Biochemist: The target is an E2 ubiquitin-conjugating enzyme from a eukaryote, and the binder is a 65-residue miniprotein.

Target sequence: MATKRLRKEYVALQRNPVENIRAAPLENNILEWHYVITGTEGTPYEGGFYHGKLKFPPEYPMKPPSVIMCTPNGRFDINRRICLSMSDFHPETWNPLWAVGSILTGLYSFMLENKLTTGGVVTTEDAKRAYATASLEYNCKDKNFRVLFADLVRMQREKEKASAAPKEPVVIVID

Starting binder sequence: NAFKEMVELLEKLEDYFDEEDYEKFGEVLQKAFDLFEKNPESFPNFKGYLKYLKVQYEEELKKMQ

Predicted starting complex, target first:
């Protein structure tokens, strides 16, 4: 049930992409998806690439996923579940018709608000901007990020070449 | 374009999976891999998903043996 629903959601997300949002499941576990949210112009997150996870229960879509941010960002604690109306903290407000795109759109909308929640932190805008600048380099250290978002890794490598003597790092990914 | 073609192949794969038509599923899956190999820069998120589908396909073939 969850697997078939998540396959259909993957295809739907590709057919109708959500601006500033990418998501894909792990090759060996369709119940764990990784996402990247790009920060929008005019926010302290501008230029940032925020990598995280959605962990789906076998009862999905009848039960919500857990939502986790992995990238230091100044808004959410990393590697902890975030309390959202669309996450496993609030099964009473969960709507089984919501999909990965809706969940991630809601996450980014909540990220832009200053409301406190379980899994949130309070930092300055300067700290958030510093995290945004460092975000893509940080993400490239994660094996799953490198496997799922290889084009973003190449983008980071090209930025490194533009700021230093020509050098081609070799990355070998074993699955 | 190549992106639209890939999405159409993925949609066919879901249809053939629902129909349990693994011969056609395998044919379409190969087309999707071939399209990816011709245009890897056009499909930044698809390699992992196609590998996932290949594993699912192989598991269903084992059940038929």
């Amino acid at each position: 049930m969850a697997t078939k629903r998540l396959r259909k959601e993957y295809v739907a997300l590709q057919r109708n992409p959500v601006e500033n949002i990418r998501a894909a499941p792990l090759e060996n576990n369709i119940l764990e998806w990784h996402y990247v949210i790009t920060g929008t112009e005019g926010t302290p997150y501008e230029g940032g690439f925020y990598h995280g996870k959605l962990k789906f229960p076998p009862e999905y879509p009848m039960k919500p996923p857990s939502v986790i941010m992995c990238t230091p960002n100044g808004r959410f604690d990393i590697n902890r579940r975030i309390c959202l109306s669309m996450s496993d903290f609030h099964p009473e407000t969960w709507n089984p018709l919501w999909a990965v795109g809706s969940i991630l759109t809601g996450l980014y909308s909540f990220m832009l608000e200053n409301k406190l929640t379980t899994g949130g932190v309070v930092t300055t805008e300067d700290a958030k901007r510093a995290y945004a600048t460092a975000s893509l380099e940080y993400n490239c250290k994660d094996k799953n990020f490198r496997v799922l978002f290889a084009d973003l890794v190449r983008m980071q490598r090209e930025k490194e070449k533009a700021s230093a003597a020509p050098k081609e790092p070799v990355v070998i990914v074993i699955d | 374009n190549a992106f639209k073609e890939m999405v159409e192949l993925l949609e066919k794969l879901e249809d053939y999976f629902d129909e349990e038509d693994y011969e056609k599923f395998g044919e379409v899956l190969q087309k999707a891999f071939d399209l990816f190999e011709k245009n890897p820069e056009s499909f930044p998120n698809f390699k992992g998903y196609l590998k996932y589908l290949k594993v699912q396909y192989e598991e269903e073939l084992k059940k038929m043996q």

All the structures here are computed, and every effect on binding comes from how a structure prediction model scores the interface, not from a measurement. The first trial is at Lys51, in the binder's third helix: Lys51 to Arg. What does that position do, and what does the mutation change?

Structural biologist: In the starting design, Lys51 lies against the target's Glu27 and forms a salt bridge with it. With arginine there, the modelled interface improves, so Arg51 is carried forward in the current lead. The listed contacts are the same as before: packing on Glu27 and a salt bridge to it. Both side chains are positively charged and suit an acidic partner, but the contacts don't show why arginine comes out ahead.

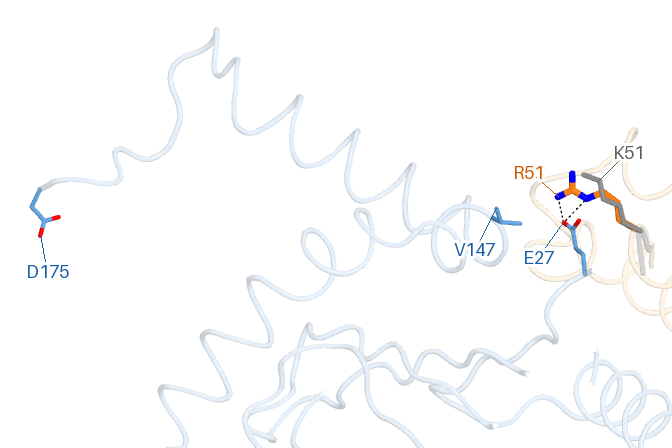
Lys51 to Arg, with the old side chain in gray, the new one in orange and the target's Glu27, Val147 and Asp175 in blue. These views use one predicted model apiece and draw its polar contacts as dashes; the description keeps to bonds found in a majority of the models.

Biochemist: Next is Phe3 to Leu, near the start of the binder's first helix. What was the phenylalanine touching?

Structural biologist: Phe3 rests on the target's Gln14. Exchanging it for leucine leaves predicted binding about where it was, so the current lead keeps Phe3. Leu3 has no lasting contact with the target in the model. Losing the Gln14 contact at so little cost suggests that this end of the helix contributes little to the predicted interface.

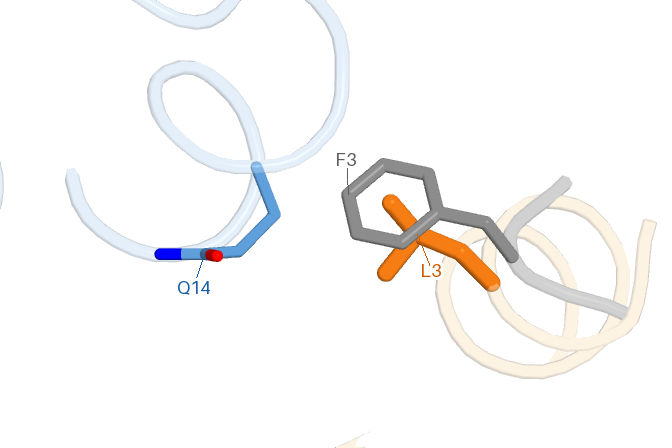
Phe3 to Leu, shown with the target's Gln14.

Biochemist: Tyr49 is in the third helix. The mutation is Tyr49 to Phe, which removes only the hydroxyl group. What follows?

Structural biologist: Tyr49 packs against the target's Tyr10 and Pro25. The phenylalanine version ranks far worse, and the current lead stays as it was. The model no longer settles on a dependable placement for the complex, so there are no new contacts to interpret. Since the aromatic ring is retained, the hydroxyl appears to matter, although the contacts show only packing and don't say what it does.

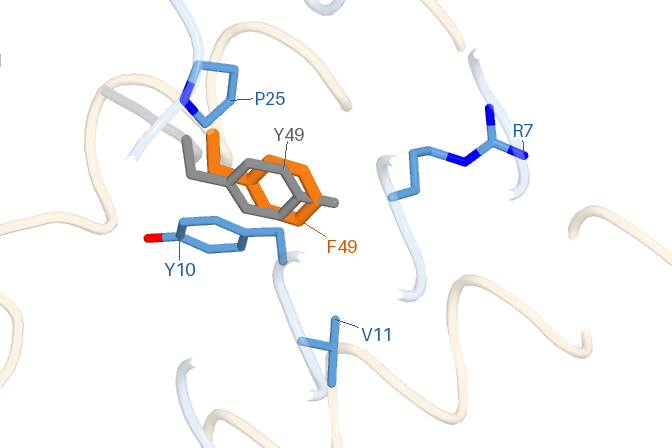
Tyr49 to Phe, shown with the target's Arg7, Tyr10, Val11 and Pro25.

Biochemist: Back at position 51, the mutation is now Arg51 to Tyr. How does an aromatic residue do there?

Structural biologist: Arg51 packs on the target's Glu27 and pairs with its charge. Tyrosine is predicted to impair binding, and Arg51 stays. The new side chain only grazes Glu27, and the salt bridge is gone. The probable reason is that a neutral ring cannot replace a positive charge beside an acid.

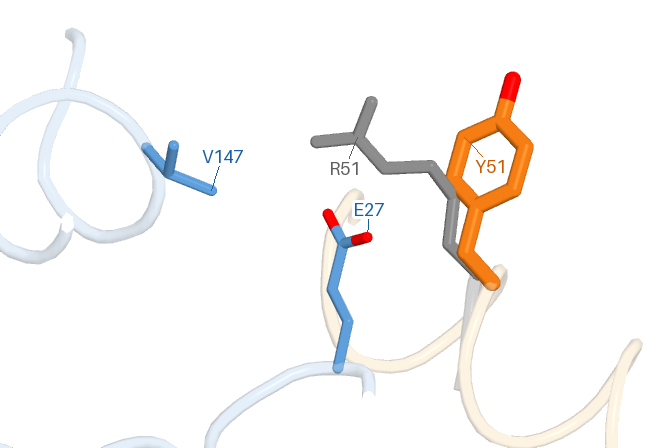
Arg51 to Tyr, shown with the target's Glu27 and Val147.

Biochemist: And Arg51 to Glu, which reverses the charge at the same position?

Structural biologist: The residue being replaced is the same one, holding Glu27 through packing and a salt bridge. With glutamate, the modelled interface deteriorates badly, and the mutation is dropped. The model finds no reliable pose. Two negative charges facing each other would be expected to repel, which fits a larger predicted loss than the one seen with neutral tyrosine.

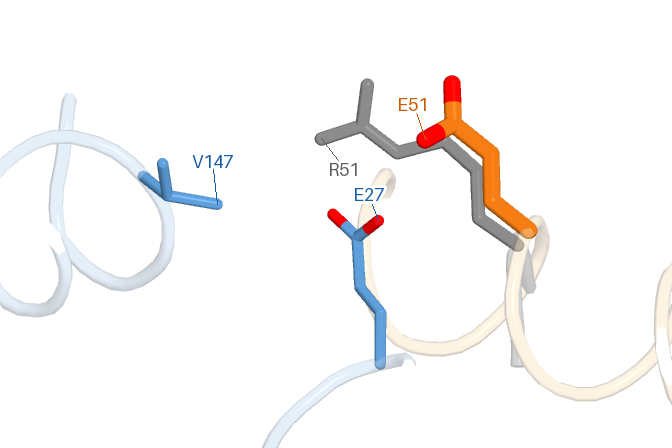
Arg51 to Glu, with the variant laid onto the earlier design's pose, shown with the target's Glu27 and Val147.

Biochemist: Gly48 is also in the third helix. What does Gly48 to Glu do?

Structural biologist: Gly48 has no side chain to offer and makes only slight contact with the target's Glu27. The glutamate variant is much less likely to bind, by the model, so Gly48 remains. No trustworthy arrangement of the complex emerges. The new residue brings both bulk and negative charge close to an acidic target residue. Either could be responsible, and this trial can't separate them.

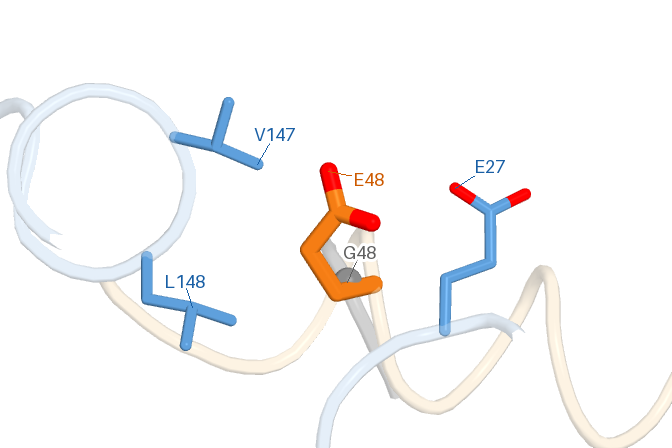
Gly48 to Glu, shown with the target's Glu27, Val147 and Leu148.

Biochemist: Glu41 sits in a loop of the binder. The mutation is Glu41 to Asp, which keeps the charge on a shorter side chain. Does the length matter?

Structural biologist: In the current lead, Glu41 makes only a glancing contact with the target's Arg154. Shortening it causes no real change in the ranking, and Glu41 is kept. Asp41 has no steady contact with the target. The original contact was already faint, so there was probably little to lose.

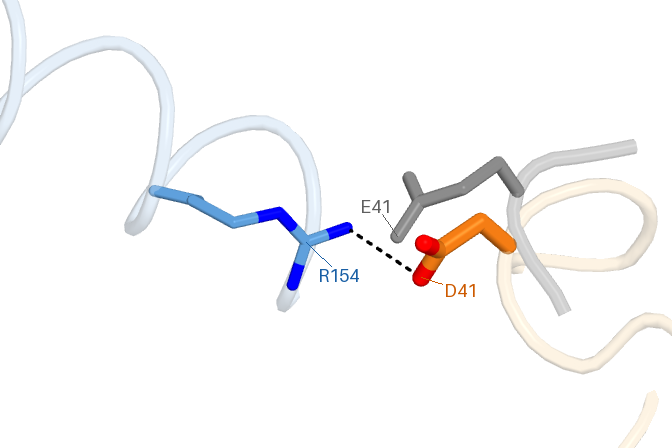
Glu41 to Asp, shown with the target's Arg154.

Biochemist: Leu10 is in the first helix. How does Leu10 to Val turn out?

Structural biologist: Leu10 packs on two target residues, Tyr10 and Val11. Valine is predicted to diminish binding sharply, and the current lead keeps its leucine. The complex loses its well-defined pose. Valine is still hydrophobic but smaller, so the likely problem is that it fills less of the space beside Tyr10 and Val11.

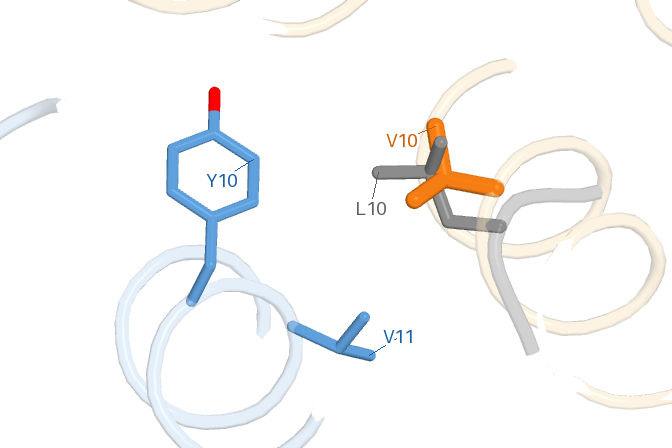
Leu10 to Val, shown with the target's Tyr10 and Val11.

Biochemist: Position 51 comes up once more, with Arg51 to Leu. This side chain is greasy and uncharged. Is packing enough?

Structural biologist: Arg51 offers the target's Glu27 both packing and a salt bridge. The leucine variant ranks worse, so arginine stays in place. Leu51 still packs on Glu27, but the charge pairing has disappeared. That points to the positive charge as a useful part of this contact, beyond simply covering the acid.

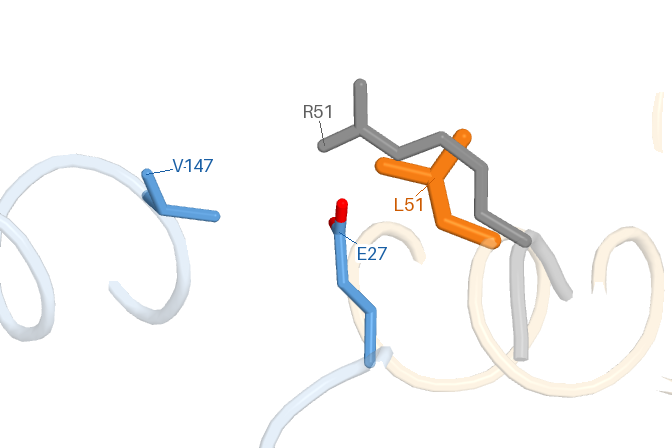
Arg51 to Leu, shown with the target's Glu27 and Val147.

Biochemist: If valine was small for position 10, Leu10 to Trp goes the other way. What does the larger side chain do?

Structural biologist: It replaces the same leucine, which packs on the target's Tyr10 and Val11. Predicted binding falls steeply here too, and Leu10 is retained. The model gives no pose worth reading for contacts. Tryptophan is much bulkier than leucine, so it may simply not fit. Together with the valine trial, this suggests a site that is selective about size.

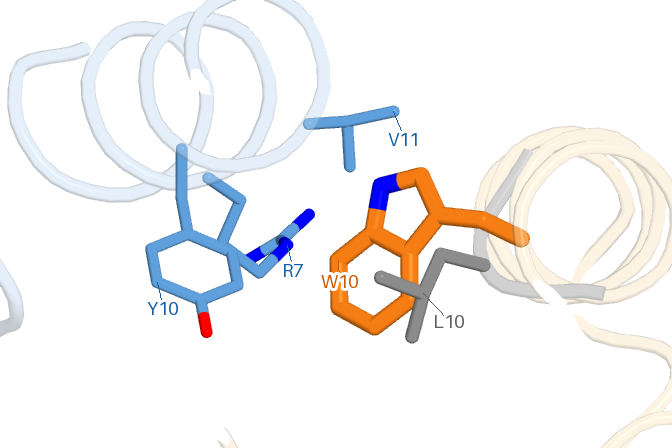
Leu10 to Trp, with the variant laid onto the earlier design's pose, shown with the target's Arg7, Tyr10 and Val11.

Biochemist: Now Tyr49 to Val. It removes the ring as well as the hydroxyl. What is the effect?

Structural biologist: The tyrosine's contacts are with the target's Tyr10 and Pro25. With valine, the modelled interface is far poorer, and the mutation is not carried forward. Again there is no dependable placement of the binder. Valine is smaller and has neither the ring nor the hydroxyl, so it probably can't cover the surface that tyrosine does.

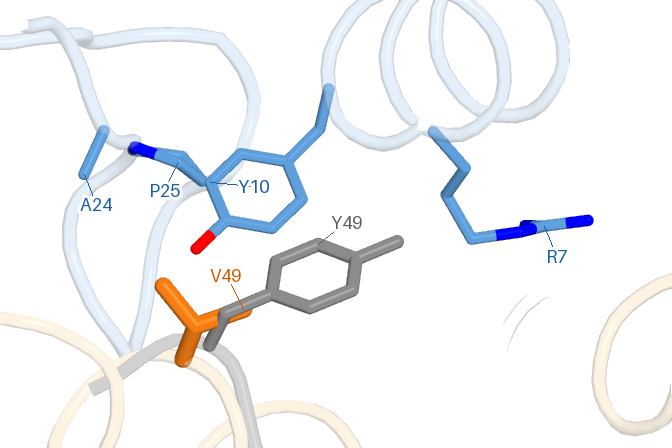
Tyr49 to Val, with the variant laid onto the earlier design's pose, shown with the target's Arg7, Tyr10, Ala24 and Pro25.

Biochemist: The same position is also tried with a long, charged side chain, Tyr49 to Arg. How does that compare?

Structural biologist: It displaces the same packing on the target's Tyr10 and Pro25. By the model, the variant is far less likely to bind, and Tyr49 stays. The predicted complex has no settled pose. Arginine has length but no aromatic ring, and its positive charge would sit in a region where the target has Arg7, a plausible source of repulsion.

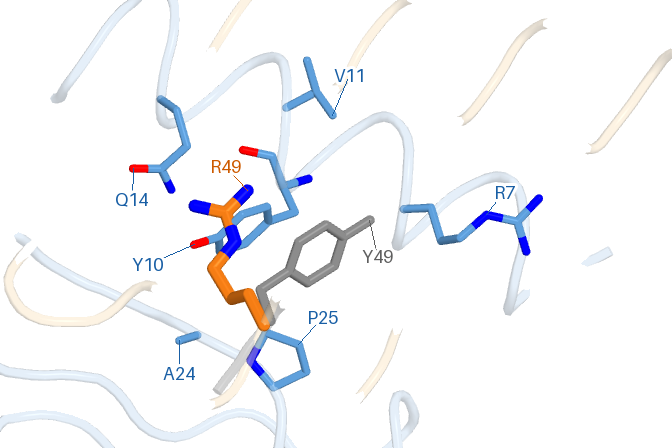
Tyr49 to Arg, with the variant laid onto the earlier design's pose, shown with the target's Arg7, Tyr10, Val11, Gln14, Ala24 and Pro25.

Biochemist: Leu53, also in the third helix, is changed in Leu53 to Arg. Is it much of a contact residue?

Structural biologist: Hardly. Leu53 only brushes the target's Arg7. Even so, arginine is predicted to impair binding severely, and the leucine is kept. The model can't place the complex with confidence. A positive charge brought near Arg7 would be expected to repel it, which may explain why a position with so little contact is this sensitive.

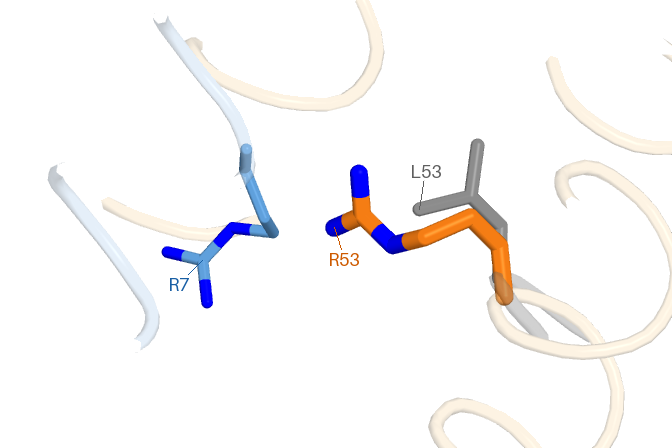
Leu53 to Arg, shown with the target's Arg7.

Biochemist: Val7 is in the first helix. Val7 to Thr keeps the size almost the same but adds a hydroxyl. What does the model make of it?

Structural biologist: Val7 packs on the target's Gln14 and Arg15. The threonine version ranks far worse, leaving the current lead unchanged. No convincing pose remains. The two side chains are close in size, so the likely culprit is polarity: this spot seems to favor a purely hydrophobic side chain, even though its target neighbors are polar.

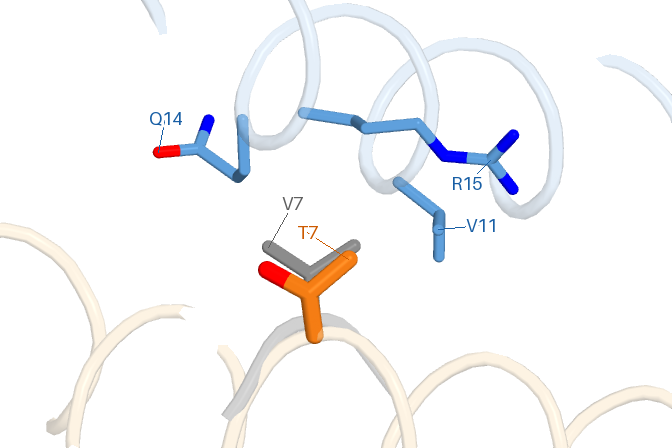
Val7 to Thr, shown with the target's Val11, Gln14 and Arg15.

Biochemist: Phe46, in the third helix, is replaced by an acid: Phe46 to Asp. What was the ring doing, and what happens without it?

Structural biologist: Phe46 packs on the target's Tyr10 and Gln14. Aspartate is predicted to boost binding by a large margin, and Asp46 joins Arg51 in the current lead. The packing gives way to a hydrogen bond with Tyr10, while the binder's Glu11 loses its packing on Val11. A small polar side chain may suit Tyr10 better here than a large greasy ring, though one new hydrogen bond hardly accounts for so large a gain.

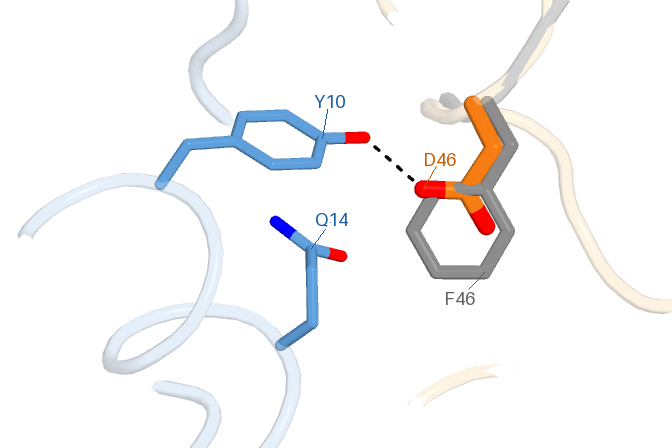
Phe46 to Asp, shown with the target's Tyr10 and Gln14.

Biochemist: Its neighbor is next, with Asn45 to Arg. What does the asparagine hold, and what does arginine do in its place?

Structural biologist: Asn45 packs on and hydrogen-bonds to the target's Arg22, and its backbone hydrogen-bonds to Tyr10. With arginine the modelled interface improves, so Arg45 is carried forward. The backbone bond to Tyr10 survives. The longer side chain now packs on Arg22, Ala24, Leu148 and Phe149, hydrogen-bonds to the backbone of Leu148 and forms a salt bridge with Asp151. Elsewhere, Glu41 gains packing on Arg154, while Pro44, Tyr49 and Tyr52 lose their packing on Arg22, Pro25 and Glu27 respectively. Arginine's reach and its pairing with Asp151 probably outweigh those losses and the like charge of nearby Arg22.

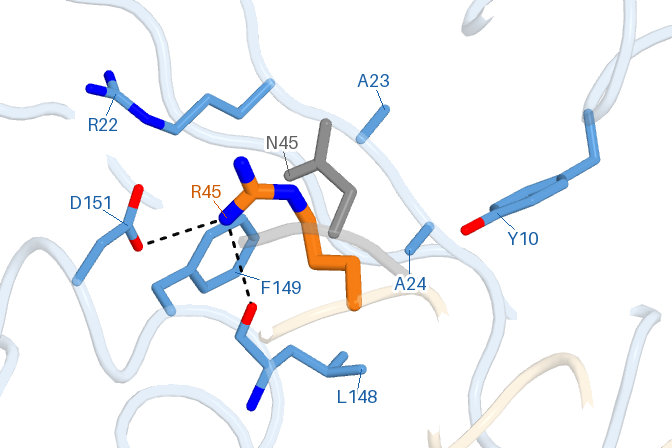
Asn45 to Arg, shown with the target's Tyr10, Arg22, Ala23, Ala24, Leu148, Phe149 and Asp151.

Biochemist: Glu11 is in the first helix. Glu11 to Gln keeps the shape and removes the charge. Does the charge count?

Structural biologist: Glu11 forms a salt bridge with the target's Arg15. The glutamine variant ranks about level with the current lead, which keeps Glu11. Gln11 hydrogen-bonds to Arg15 instead and packs on Val11. Those contacts may make up for the missing charge, so a full salt bridge doesn't look essential at this position.

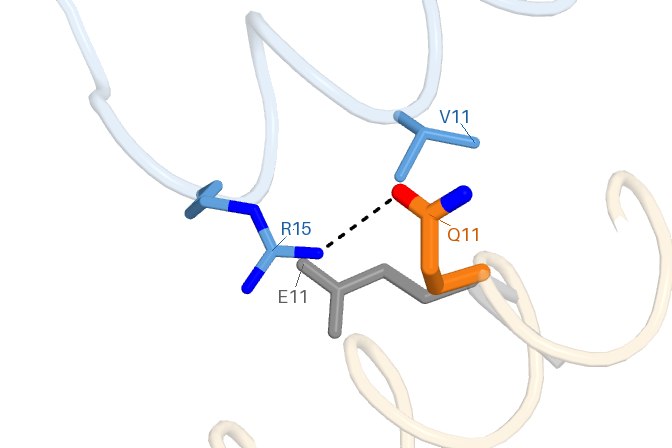
Glu11 to Gln, shown with the target's Val11 and Arg15.

Biochemist: One turn further along the same helix is Glu14 to Asn, which is shorter as well as neutral. What happens there?

Structural biologist: Glu14 packs on the target's Arg7 and forms a salt bridge with it. Asparagine makes the modelled interface far worse, and Glu14 stays. Asn14 still packs on Arg7 and hydrogen-bonds to its backbone, but the salt bridge is lost. The surroundings shift too. The binder's Asp18 trades its salt bridges with Lys4 and Lys8 for one with Arg7 and packs on Lys4, Leu10 loses Val11, and Tyr52 gains Glu27. Losing the negative charge beside Arg7 is the likeliest trigger, although the shorter side chain may contribute.

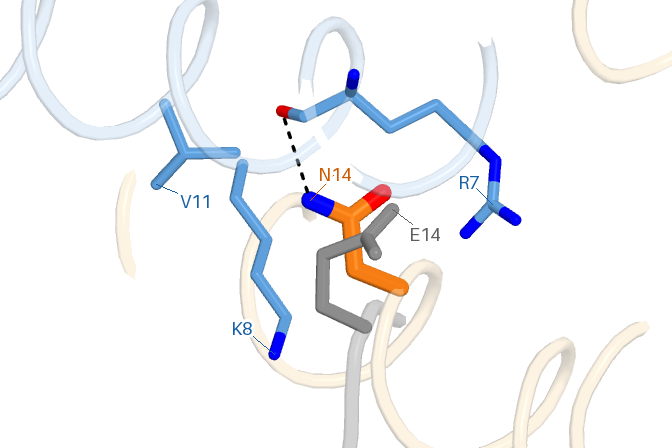
Glu14 to Asn, shown with the target's Arg7, Lys8 and Val11.

Biochemist: Val55 lies further along the third helix. What does Val55 to Ile do, given that it adds so little?

Structural biologist: Val55 has no steady contact with the target. Isoleucine is nonetheless predicted to diminish binding greatly, and the valine is kept. Ile55 just reaches Glu27, while Tyr49 regains Pro25 and Tyr52 regains Glu27. Against that, Arg45 loses its packing on Leu148, its hydrogen bond to that residue's backbone and its salt bridge with Asp151. The extra bulk may shift the binder slightly, but the contacts don't prove it.

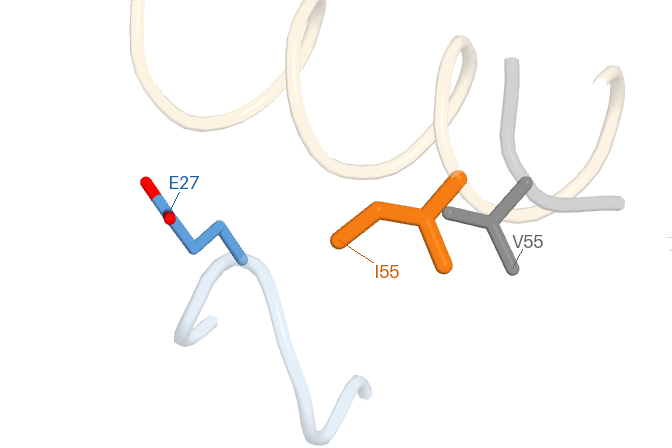
Val55 to Ile, shown with the target's Glu27.

Biochemist: Which design stands best overall, and what does this target want from a binder?

Structural biologist: The best design carries Lys51 to Arg, Phe46 to Asp and Asn45 to Arg, and it ranks far better than the starting one.

Final binder sequence: NAFKEMVELLEKLEDYFDEEDYEKFGEVLQKAFDLFEKNPESFPRDKGYLRYLKVQYEEELKKMQ

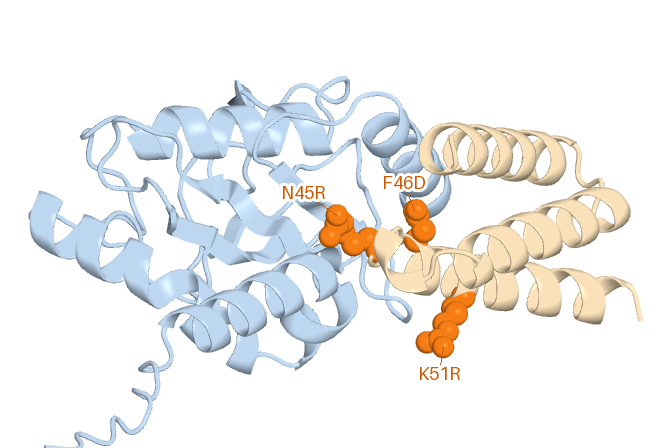
The whole final complex, with the target in pale blue, the binder in pale orange and the side chains that differ from the start as orange spheres.

Structural biologist: On the binder's first helix, the predictions favor hydrophobic side chains of the right size: leucine at 10, against Tyr10 and Val11, and valine at 7, against Gln14 and Arg15. Glutamate at 14 suits the target's basic Arg7, while position 11 tolerates either glutamate or glutamine beside Arg15. On the third helix, tyrosine at 49 outranks every replacement tried. Position 51 wants a positive charge facing Glu27, with arginine ahead of lysine. Arginine at 45 reaches Leu148 and Asp151, and aspartate at 46 bonds to Tyr10.

Biochemist: And what is best avoided?

Structural biologist: The predictions disfavor negative charge near Glu27, as at positions 48 and 51, and arginine at 49 or 53, near Arg7. They also warn against resizing Leu10 or enlarging Val55, even though Val55 makes no steady contact itself. Positions 3 and 41 look more forgiving, with one conservative change tried at each. All of this describes what the model prefers. Whether any of these designs binds is still unknown.